# Mutating a nanobody against MreB

We started with a 122-residue nanobody, modelled with its three CDR loops and part of its framework lying across the strands and loops of the rod shape-determining protein MreB from Alteromonadales. Everything we say about structures and binding comes from computed predictions, with nothing measured.

The target sequence, possibly just one domain, was: MLKWIQKKFAPVLYVQIWEDKLKVTDIKTKQTYEDVPLLALQSTKSGKKVIAAIGKEANELTSPDIQVINPFSHPRLLFSDFHVGEKILQHAFSTFYKGKFLKLTPKTVIHPMEKTEGGLL

The starting nanobody was: QVQLVESGGGLVQAGGSLRLSCAASGSIFSIGPEGWYRQAPGKQRELVAVILSDGWRDYADSVEGRSTISSDNAKNTVYLQLSSLKPEDTAVYYCNALILPSRDSGDDEDYWGQGTQVTVSS

Folding the sequences together gives this model.
Amino acid sequence: MLKWIQKKFAPVLYVQIWEDKLKVTDIKTKQTYEDVPLLALQSTKSGKKVIAAIGKEANELTSPDIQVINPFSHPRLLFSDFHVGEKILQHAFSTFYKGKFLKLTPKTVIHPMEKTEGGLL
Amino acid sequence: QVQLVESGGGLVQAGGSLRLSCAASGSIFSIGPEGWYRQAPGKQRELVAVILSDGWRDYADSVEGRSTISSDNAKNTVYLQLSSLKPEDTAVYYCNALILPSRDSGDDEDYWGQGTQVTVSS
């Protein structure tokens, strides 16, 4: 990847994390993504797990083979489940590449909104 | 409520310099990304410079090498130093910041200043 293409065209994303809200703002365009940080995993008979929904749609799934996870809900840790947290962030970031041929790695700054005063998360 | 107030605009000869200031006042719990935008007559508002909370900075191509954005968090103030000014830099300059007014606000908002006129004569 040419460095000037990365600098000129890659999005710059400001990521705000609450226990019950994820907001991502592209600071160049002011486009925003905002949703609840939920991921629904569905277990198959083979034991394989697949993502069934992300965001508020995950709250609408009520089945014994579906587990809904909020990776930001731990009172002391920013990510109680790093893999799920990463998947939720990747989903949010993907909304900023709609219609684009190249998916350049974004510059991101993450701001934990509820666990920053007085100590580490 | 939170207010952003720009200052430092004015009339300047081509090749000159200006330093724009944007002071935030009011109830402020946290300040996120800060930036300067400009709008020339008959044109859309465009980004000039942005600074993030980690100190990362970026500039529009039209001002890169001729501008510096900086912040003074103790004063809730962001600055834009413009040098080697050209007539095409003539515009109203607006500051912008994502500000959370209180811990209990629930969401931050984009705040914009009223704008300060910069006019560069040839």

Numbering runs sequentially along each chain, without an antibody scheme. The binder's Pro33, Val50, Leu52, Trp56 and Leu98 covered a largely hydrophobic patch formed by the target's Val12, Tyr14, Ile27 and Val109. Around it lay a rim of lysines. The binder's Asp54 and Asp58 paired with target Lys107 and Lys28, respectively, while its CDR3 aspartates reached target Lys21, Lys23 and Lys30. This design was our first baseline, the best so far, against which a mutation was judged.

## Round 1: N96I/L98N

The sequence containing N96I/L98N was predicted to bind more loosely. In CDR3, Asn96 had hydrogen-bonded to target Lys30, and Leu98 had rested against target Tyr14. The variant had no reliable pose, so we could not inspect its contacts. Plausibly, we had put a hydrocarbon beside a charge and an amide beside a ring, but we could not separate the two effects.

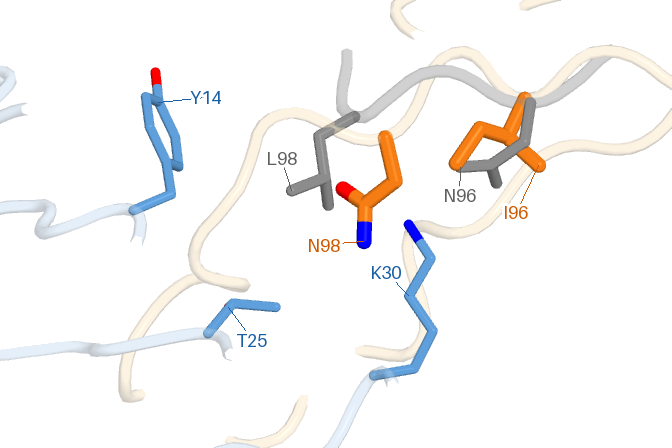
N96I/L98N is overlaid on the earlier pose near target Tyr14, Thr25 and Lys30, with old side chains gray, new ones orange and target residues blue. Each close-up shows one of several predicted models, with close polar atoms joined by dashes; only those that persist from model to model count as bonds in the text.

## Round 2: D107G

Compared with the baseline, D107G was about flat for computed binding. The binder's Asp107, in CDR3, had formed salt bridges with target Lys21 and Lys23, but also sat near the like charge of target Glu34. Glycine only grazed the target's Gln16, Trp18 and Met113. Perhaps losing both attraction and repulsion roughly cancelled out. We kept the aspartate.

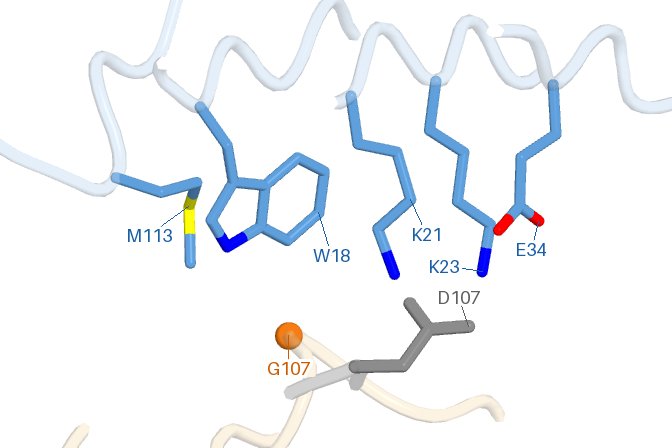
D107G is shown with target Trp18, Lys21, Lys23, Glu34 and Met113.

## Round 3: P33L/G106R

For P33L/G106R, the result was a predicted gain in binding. In CDR1, Leu33 packed against target Tyr14 and Ile27, as proline had. In CDR3, Arg106 retained glycine's backbone hydrogen bond to target Lys21 and added a salt bridge to Glu114, on a target loop.

The pose also shifted. The binder's Leu47, Leu52 and Trp56 picked up packing on target Ile27, Tyr14 and Val109, respectively, while its Asp54 and Asp61 lost their salt bridges. We could not divide the credit from this round alone, and the pair became our baseline.

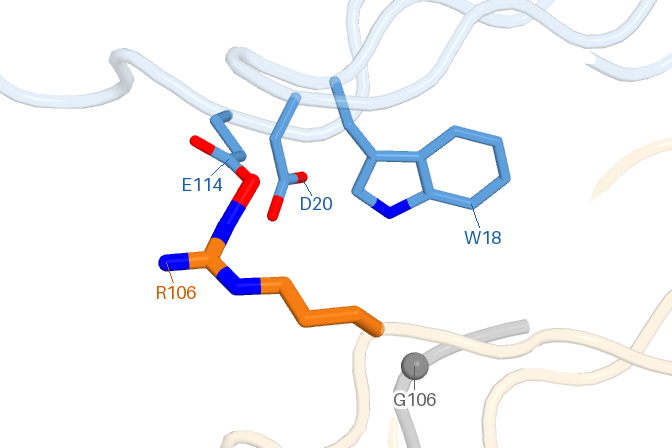
G106R is shown with target Trp18, Asp20 and Glu114.

## Round 4: G32V/N96Y

G32V/N96Y greatly destabilized the modelled complex. Gly32, in CDR1, had only brushed target Tyr14 and His111, while the binder's Asn96 had supplied its hydrogen bond to target Lys30. Both replacements were bulkier, and valine also restricts a backbone more than glycine does. Either might have disturbed the fit, but no dependable pose emerged to tell us.

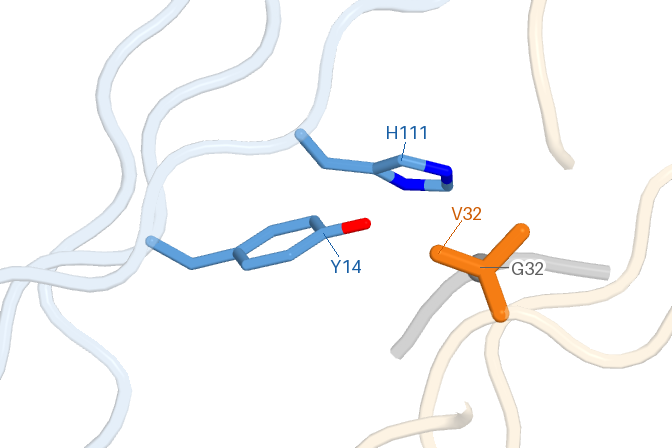
G32V is shown with target Tyr14 and His111.

## Round 5: W56R/R106Y

The predicted affinity of W56R/R106Y came out far behind the baseline. Trp56, in CDR2, had lain against target Val12, Lys107 and Val109, and the binder's Arg106 had paired with target Glu114. We had removed a broad packing surface and a salt bridge at once, at separate parts of the interface. The model could not place this variant with confidence.

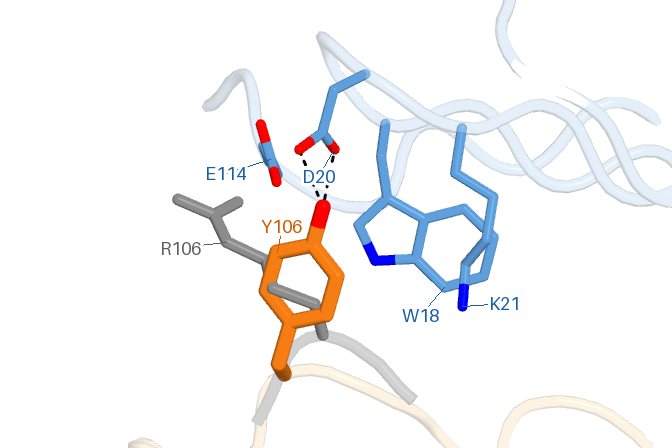
R106Y is shown with target Trp18, Asp20, Lys21 and Glu114.

## Round 6: R106A

The sequence containing R106A was expected to bind more loosely. Alanine preserved the backbone hydrogen bond to target Lys21 but could not pair with target Glu114. Although the binder's Asp107 regained a salt bridge to target Lys23, that apparently did not compensate. This single mutation suggested that the arginine side chain itself was contributing.

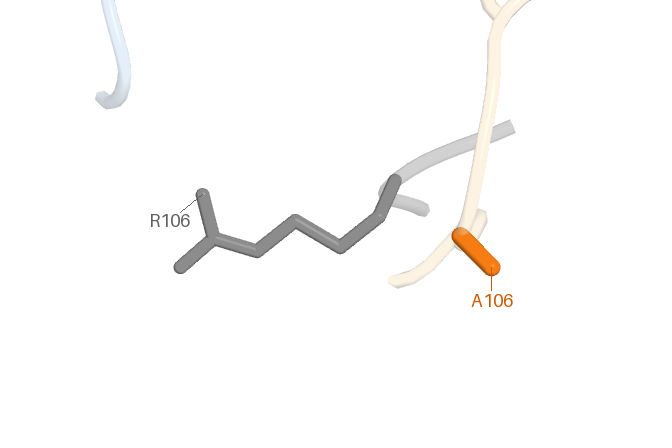
R106A is shown with the old binder laid onto the new pose and no target residue close enough to draw.

## Round 7: D54N

Against the baseline, D54N was positive for computed binding. This CDR2 aspartate no longer had a steady partner on the target, and asparagine found none either. Elsewhere, the binder's Leu33 gained a backbone hydrogen bond to target Tyr14. Removing an unpaired charge may have helped the loops settle, though the contacts offered no direct explanation. We carried Asn54 into the baseline.

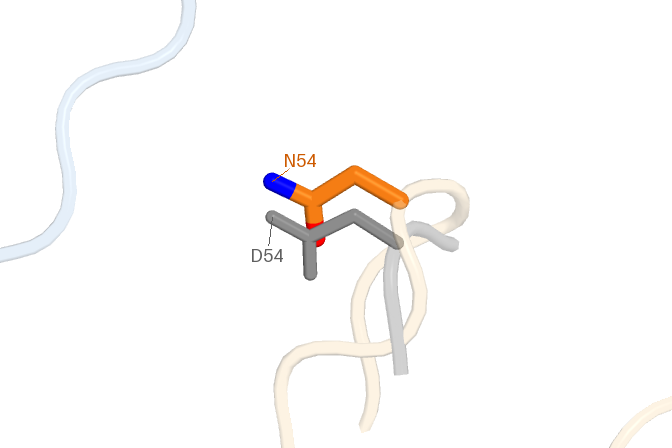
D54N is shown with no target residue close enough to draw.

## Round 8: L52W

With L52W, predicted binding was roughly at parity with the baseline. Leu52, in CDR2, had packed on target Tyr14, and tryptophan spread across the target's Val12, Tyr14, Ile27 and Val109. But the binder's Leu33 lost its backbone hydrogen bond, and its Trp56 came off target Val12. The larger ring seemed to win contacts at its neighbours' expense, and leucine stayed.

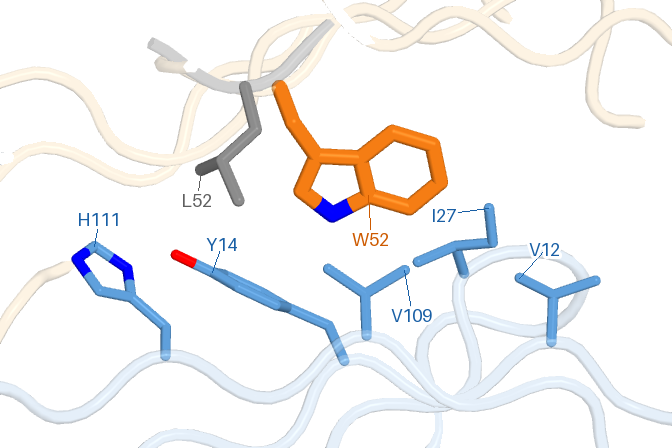
L52W is shown with target Val12, Tyr14, Ile27, Val109 and His111.

## Round 9: R106H

R106H left the stability of the modelled complex about unchanged. In place of arginine's salt bridge, histidine hydrogen-bonded to target Asp20 and Glu114 and packed against target Trp18. The backbone bond to target Lys21 survived. We inferred that hydrogen bonds and ring packing could stand in for the ion pair, but the baseline kept arginine.

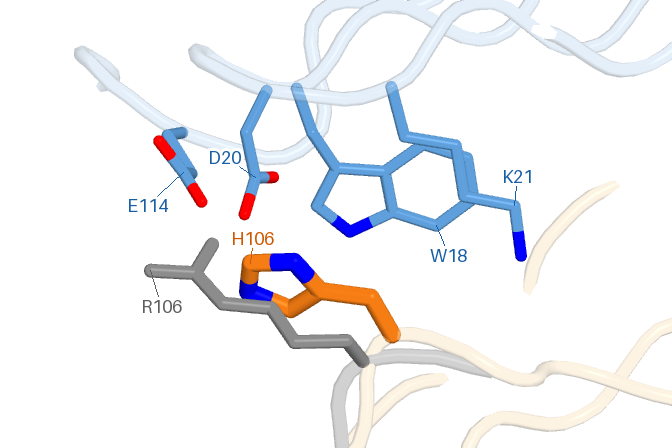
R106H is shown with target Trp18, Asp20, Lys21 and Glu114.

## Round 10: W56R

On its own, W56R came out behind in predicted affinity. Tryptophan had covered target Val12 and Val109, whereas arginine made only glancing contact with target Val12 and Lys107. The binder's neighbouring contacts rearranged too, with Leu33 losing its backbone hydrogen bond and its packing on target Ile27. A flexible, charged side chain was probably a poor cover for two valines beside a lysine.

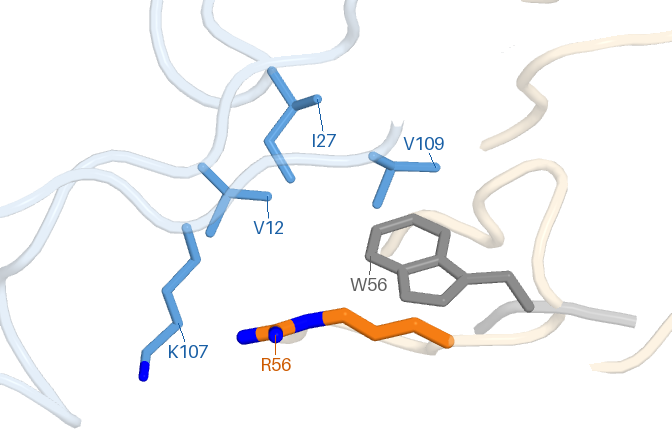
W56R is shown with target Val12, Ile27, Lys107 and Val109.

## Round 11: L52F/R106W

The sequence containing L52F/R106W was predicted to bind much more loosely. The binder's Phe52 kept leucine's contact with target Tyr14 and added target Val109. Its Trp106 held the backbone bond to target Lys21 but gave up the salt bridge, and its Leu33 lost the hydrogen bond to target Tyr14. Those missing polar contacts might explain the drop, though we could not assign it to either mutation.

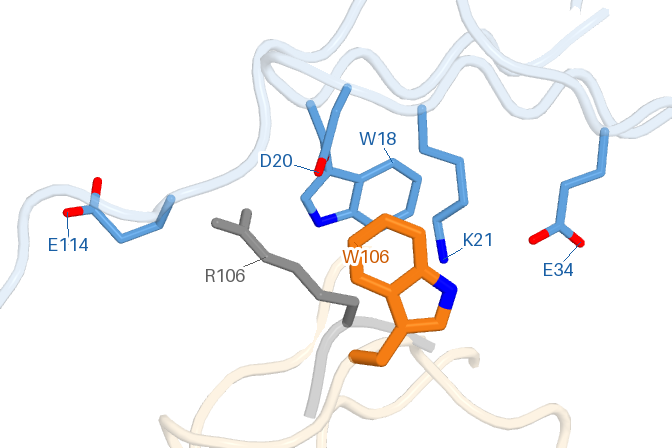
R106W is shown with target Trp18, Asp20, Lys21, Glu34 and Glu114.

## Round 12: L33G/D58S

Relative to the baseline, L33G/D58S was strongly negative for computed binding. The binder's Leu33 had packed on target Tyr14 and Ile27, and Asp58, in CDR2, was by then paired with target Lys107. Glycine removed the packing side chain and serine removed the charge. With no trustworthy pose, we could not say which mattered more.

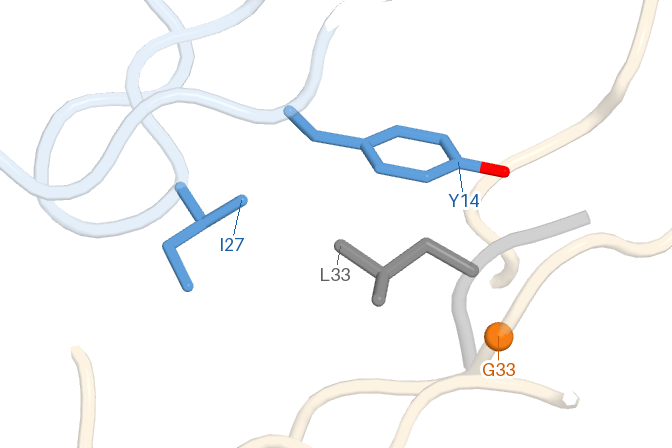
L33G is shown with target Tyr14 and Ile27.

## Round 13: D107P

For D107P, the result was approximate parity in predicted binding. The binder's aspartate had paired with target Lys21 while sitting near target Glu34. Proline instead nestled against the target's Trp18, Lys21, Lys23 and Glu34. Next door, the binder's Asp108 gained a backbone hydrogen bond and its Arg106 lost one. As with glycine, the charge here looked dispensable, and the baseline stood.

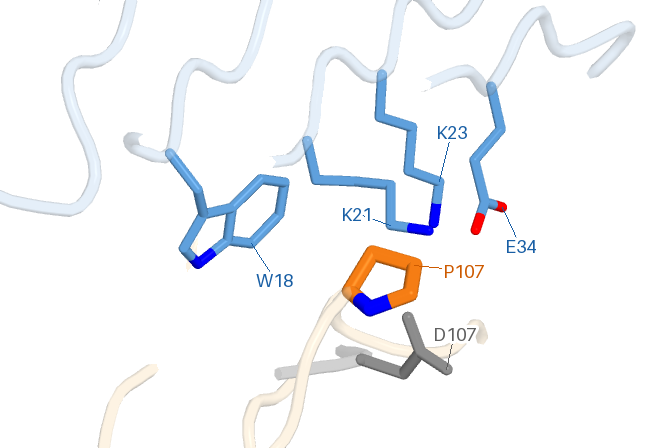
D107P is shown with target Trp18, Lys21, Lys23 and Glu34.

## Round 14: L33T

L33T destabilized the modelled complex. Threonine still touched target Tyr14, but lacked leucine's packing on target Ile27 and its backbone hydrogen bond. The binder's Leu52 also moved from target Tyr14 to Val109. A shorter, more polar side chain seemed unable to span the aromatic ring and the isoleucine.

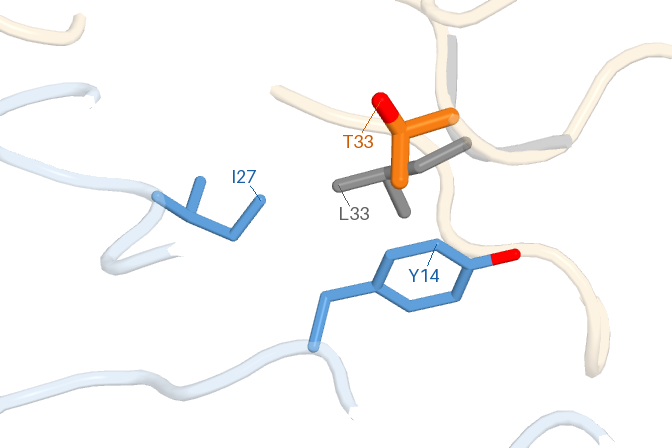
L33T is shown with target Tyr14 and Ile27.

## Round 15: L33S

The predicted affinity of L33S came out far behind the baseline. Serine lost both of leucine's interactions with target Tyr14 and scarcely reached target Ile27. Farther away, the binder's Asp58 lost its salt bridge and its Arg106 lost its backbone bond. From leucine to threonine to serine, the trend suggested that hydrophobic bulk here helped seat the whole interface.

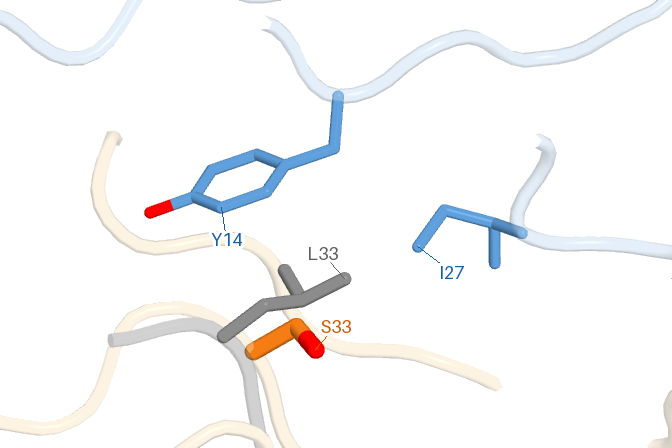
L33S is shown with target Tyr14 and Ile27.

## Round 16: R106F

The sequence containing R106F was expected to bind more loosely. Phenylalanine kept the backbone bond to target Lys21 and packed against that lysine, but offered target Glu114 no partner. Since histidine had held its own here, we inferred that a ring needed suitable polar groups to replace arginine.

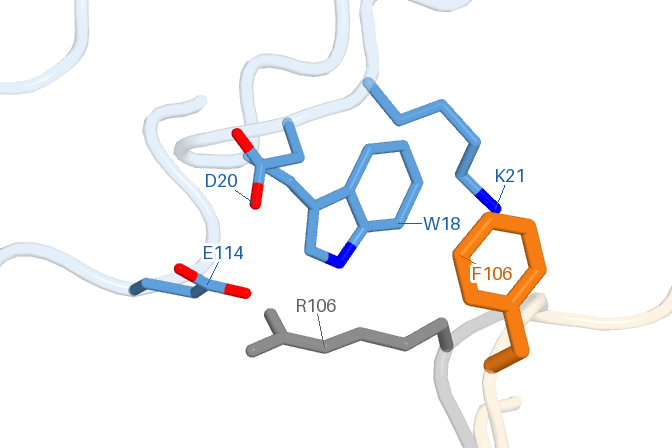
R106F is shown with target Trp18, Asp20, Lys21 and Glu114.

## Round 17: D58H

Set against the baseline, D58H was positive for computed binding. Aspartate had formed a salt bridge with target Lys107. Histidine hydrogen-bonded to that lysine and also packed against target Val12 and Ile27. The binder's Trp56 gained packing on the same lysine, while its Val50 left target Ile27. A polar ring probably suited this border between hydrophobic and charged surface, and we kept it.

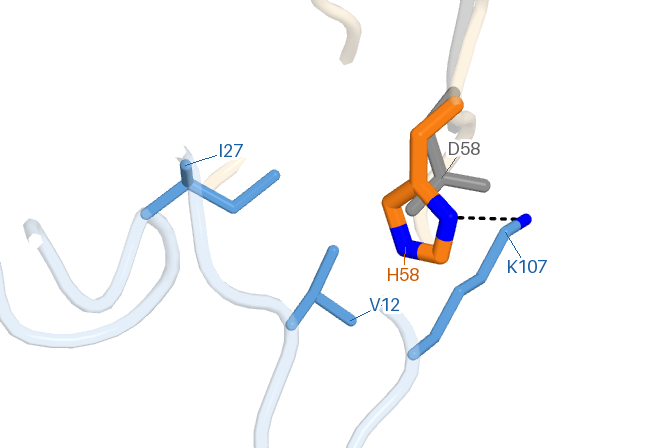
D58H is shown with target Val12, Ile27 and Lys107.

## The design with P33L/D54N/D58H/G106R

Our best design carried these four mutations. It was predicted to bind far better than the starting nanobody, although its modelled interface was only moderately confident.

Its sequence was: QVQLVESGGGLVQAGGSLRLSCAASGSIFSIGLEGWYRQAPGKQRELVAVILSNGWRHYADSVEGRSTISSDNAKNTVYLQLSSLKPEDTAVYYCNALILPSRDSRDDEDYWGQGTQVTVSS

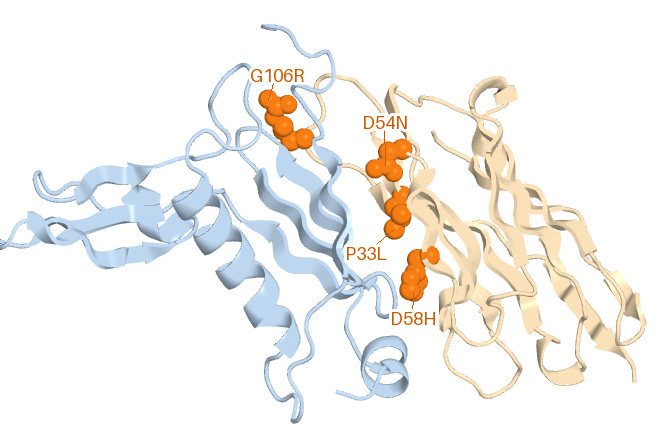
The whole final complex shows the target in pale blue and the binder in pale orange, with side chains that differ from the start as orange spheres.

So what did this target want? The predictions favored hydrophobic cover over the target's Val12, Tyr14, Ile27 and Val109. On the binder, that meant leucine at 33, tryptophan at 56, and histidine at 58 to combine packing with a hydrogen bond to target Lys107. Extra bulk at 52 brought no advantage, and the contact-free position 54 did better as asparagine than as aspartate.

At binder position 106, the predictions favored arginine or histidine, which could engage target Asp20 and Glu114. The binder's Asn96, Asp108 and Asp110 served the target's Lys23 and Lys30, and its Leu98 rested on target Tyr14, though none was tested alone. Binder position 107 tolerated the loss of its charge.

The choices to avoid, by these predictions, were small polar residues at 33, arginine at 56, and nonpolar side chains at 106. Both double mutations that replaced the binder's Asn96 also fared poorly, so the predictions favored leaving it in place.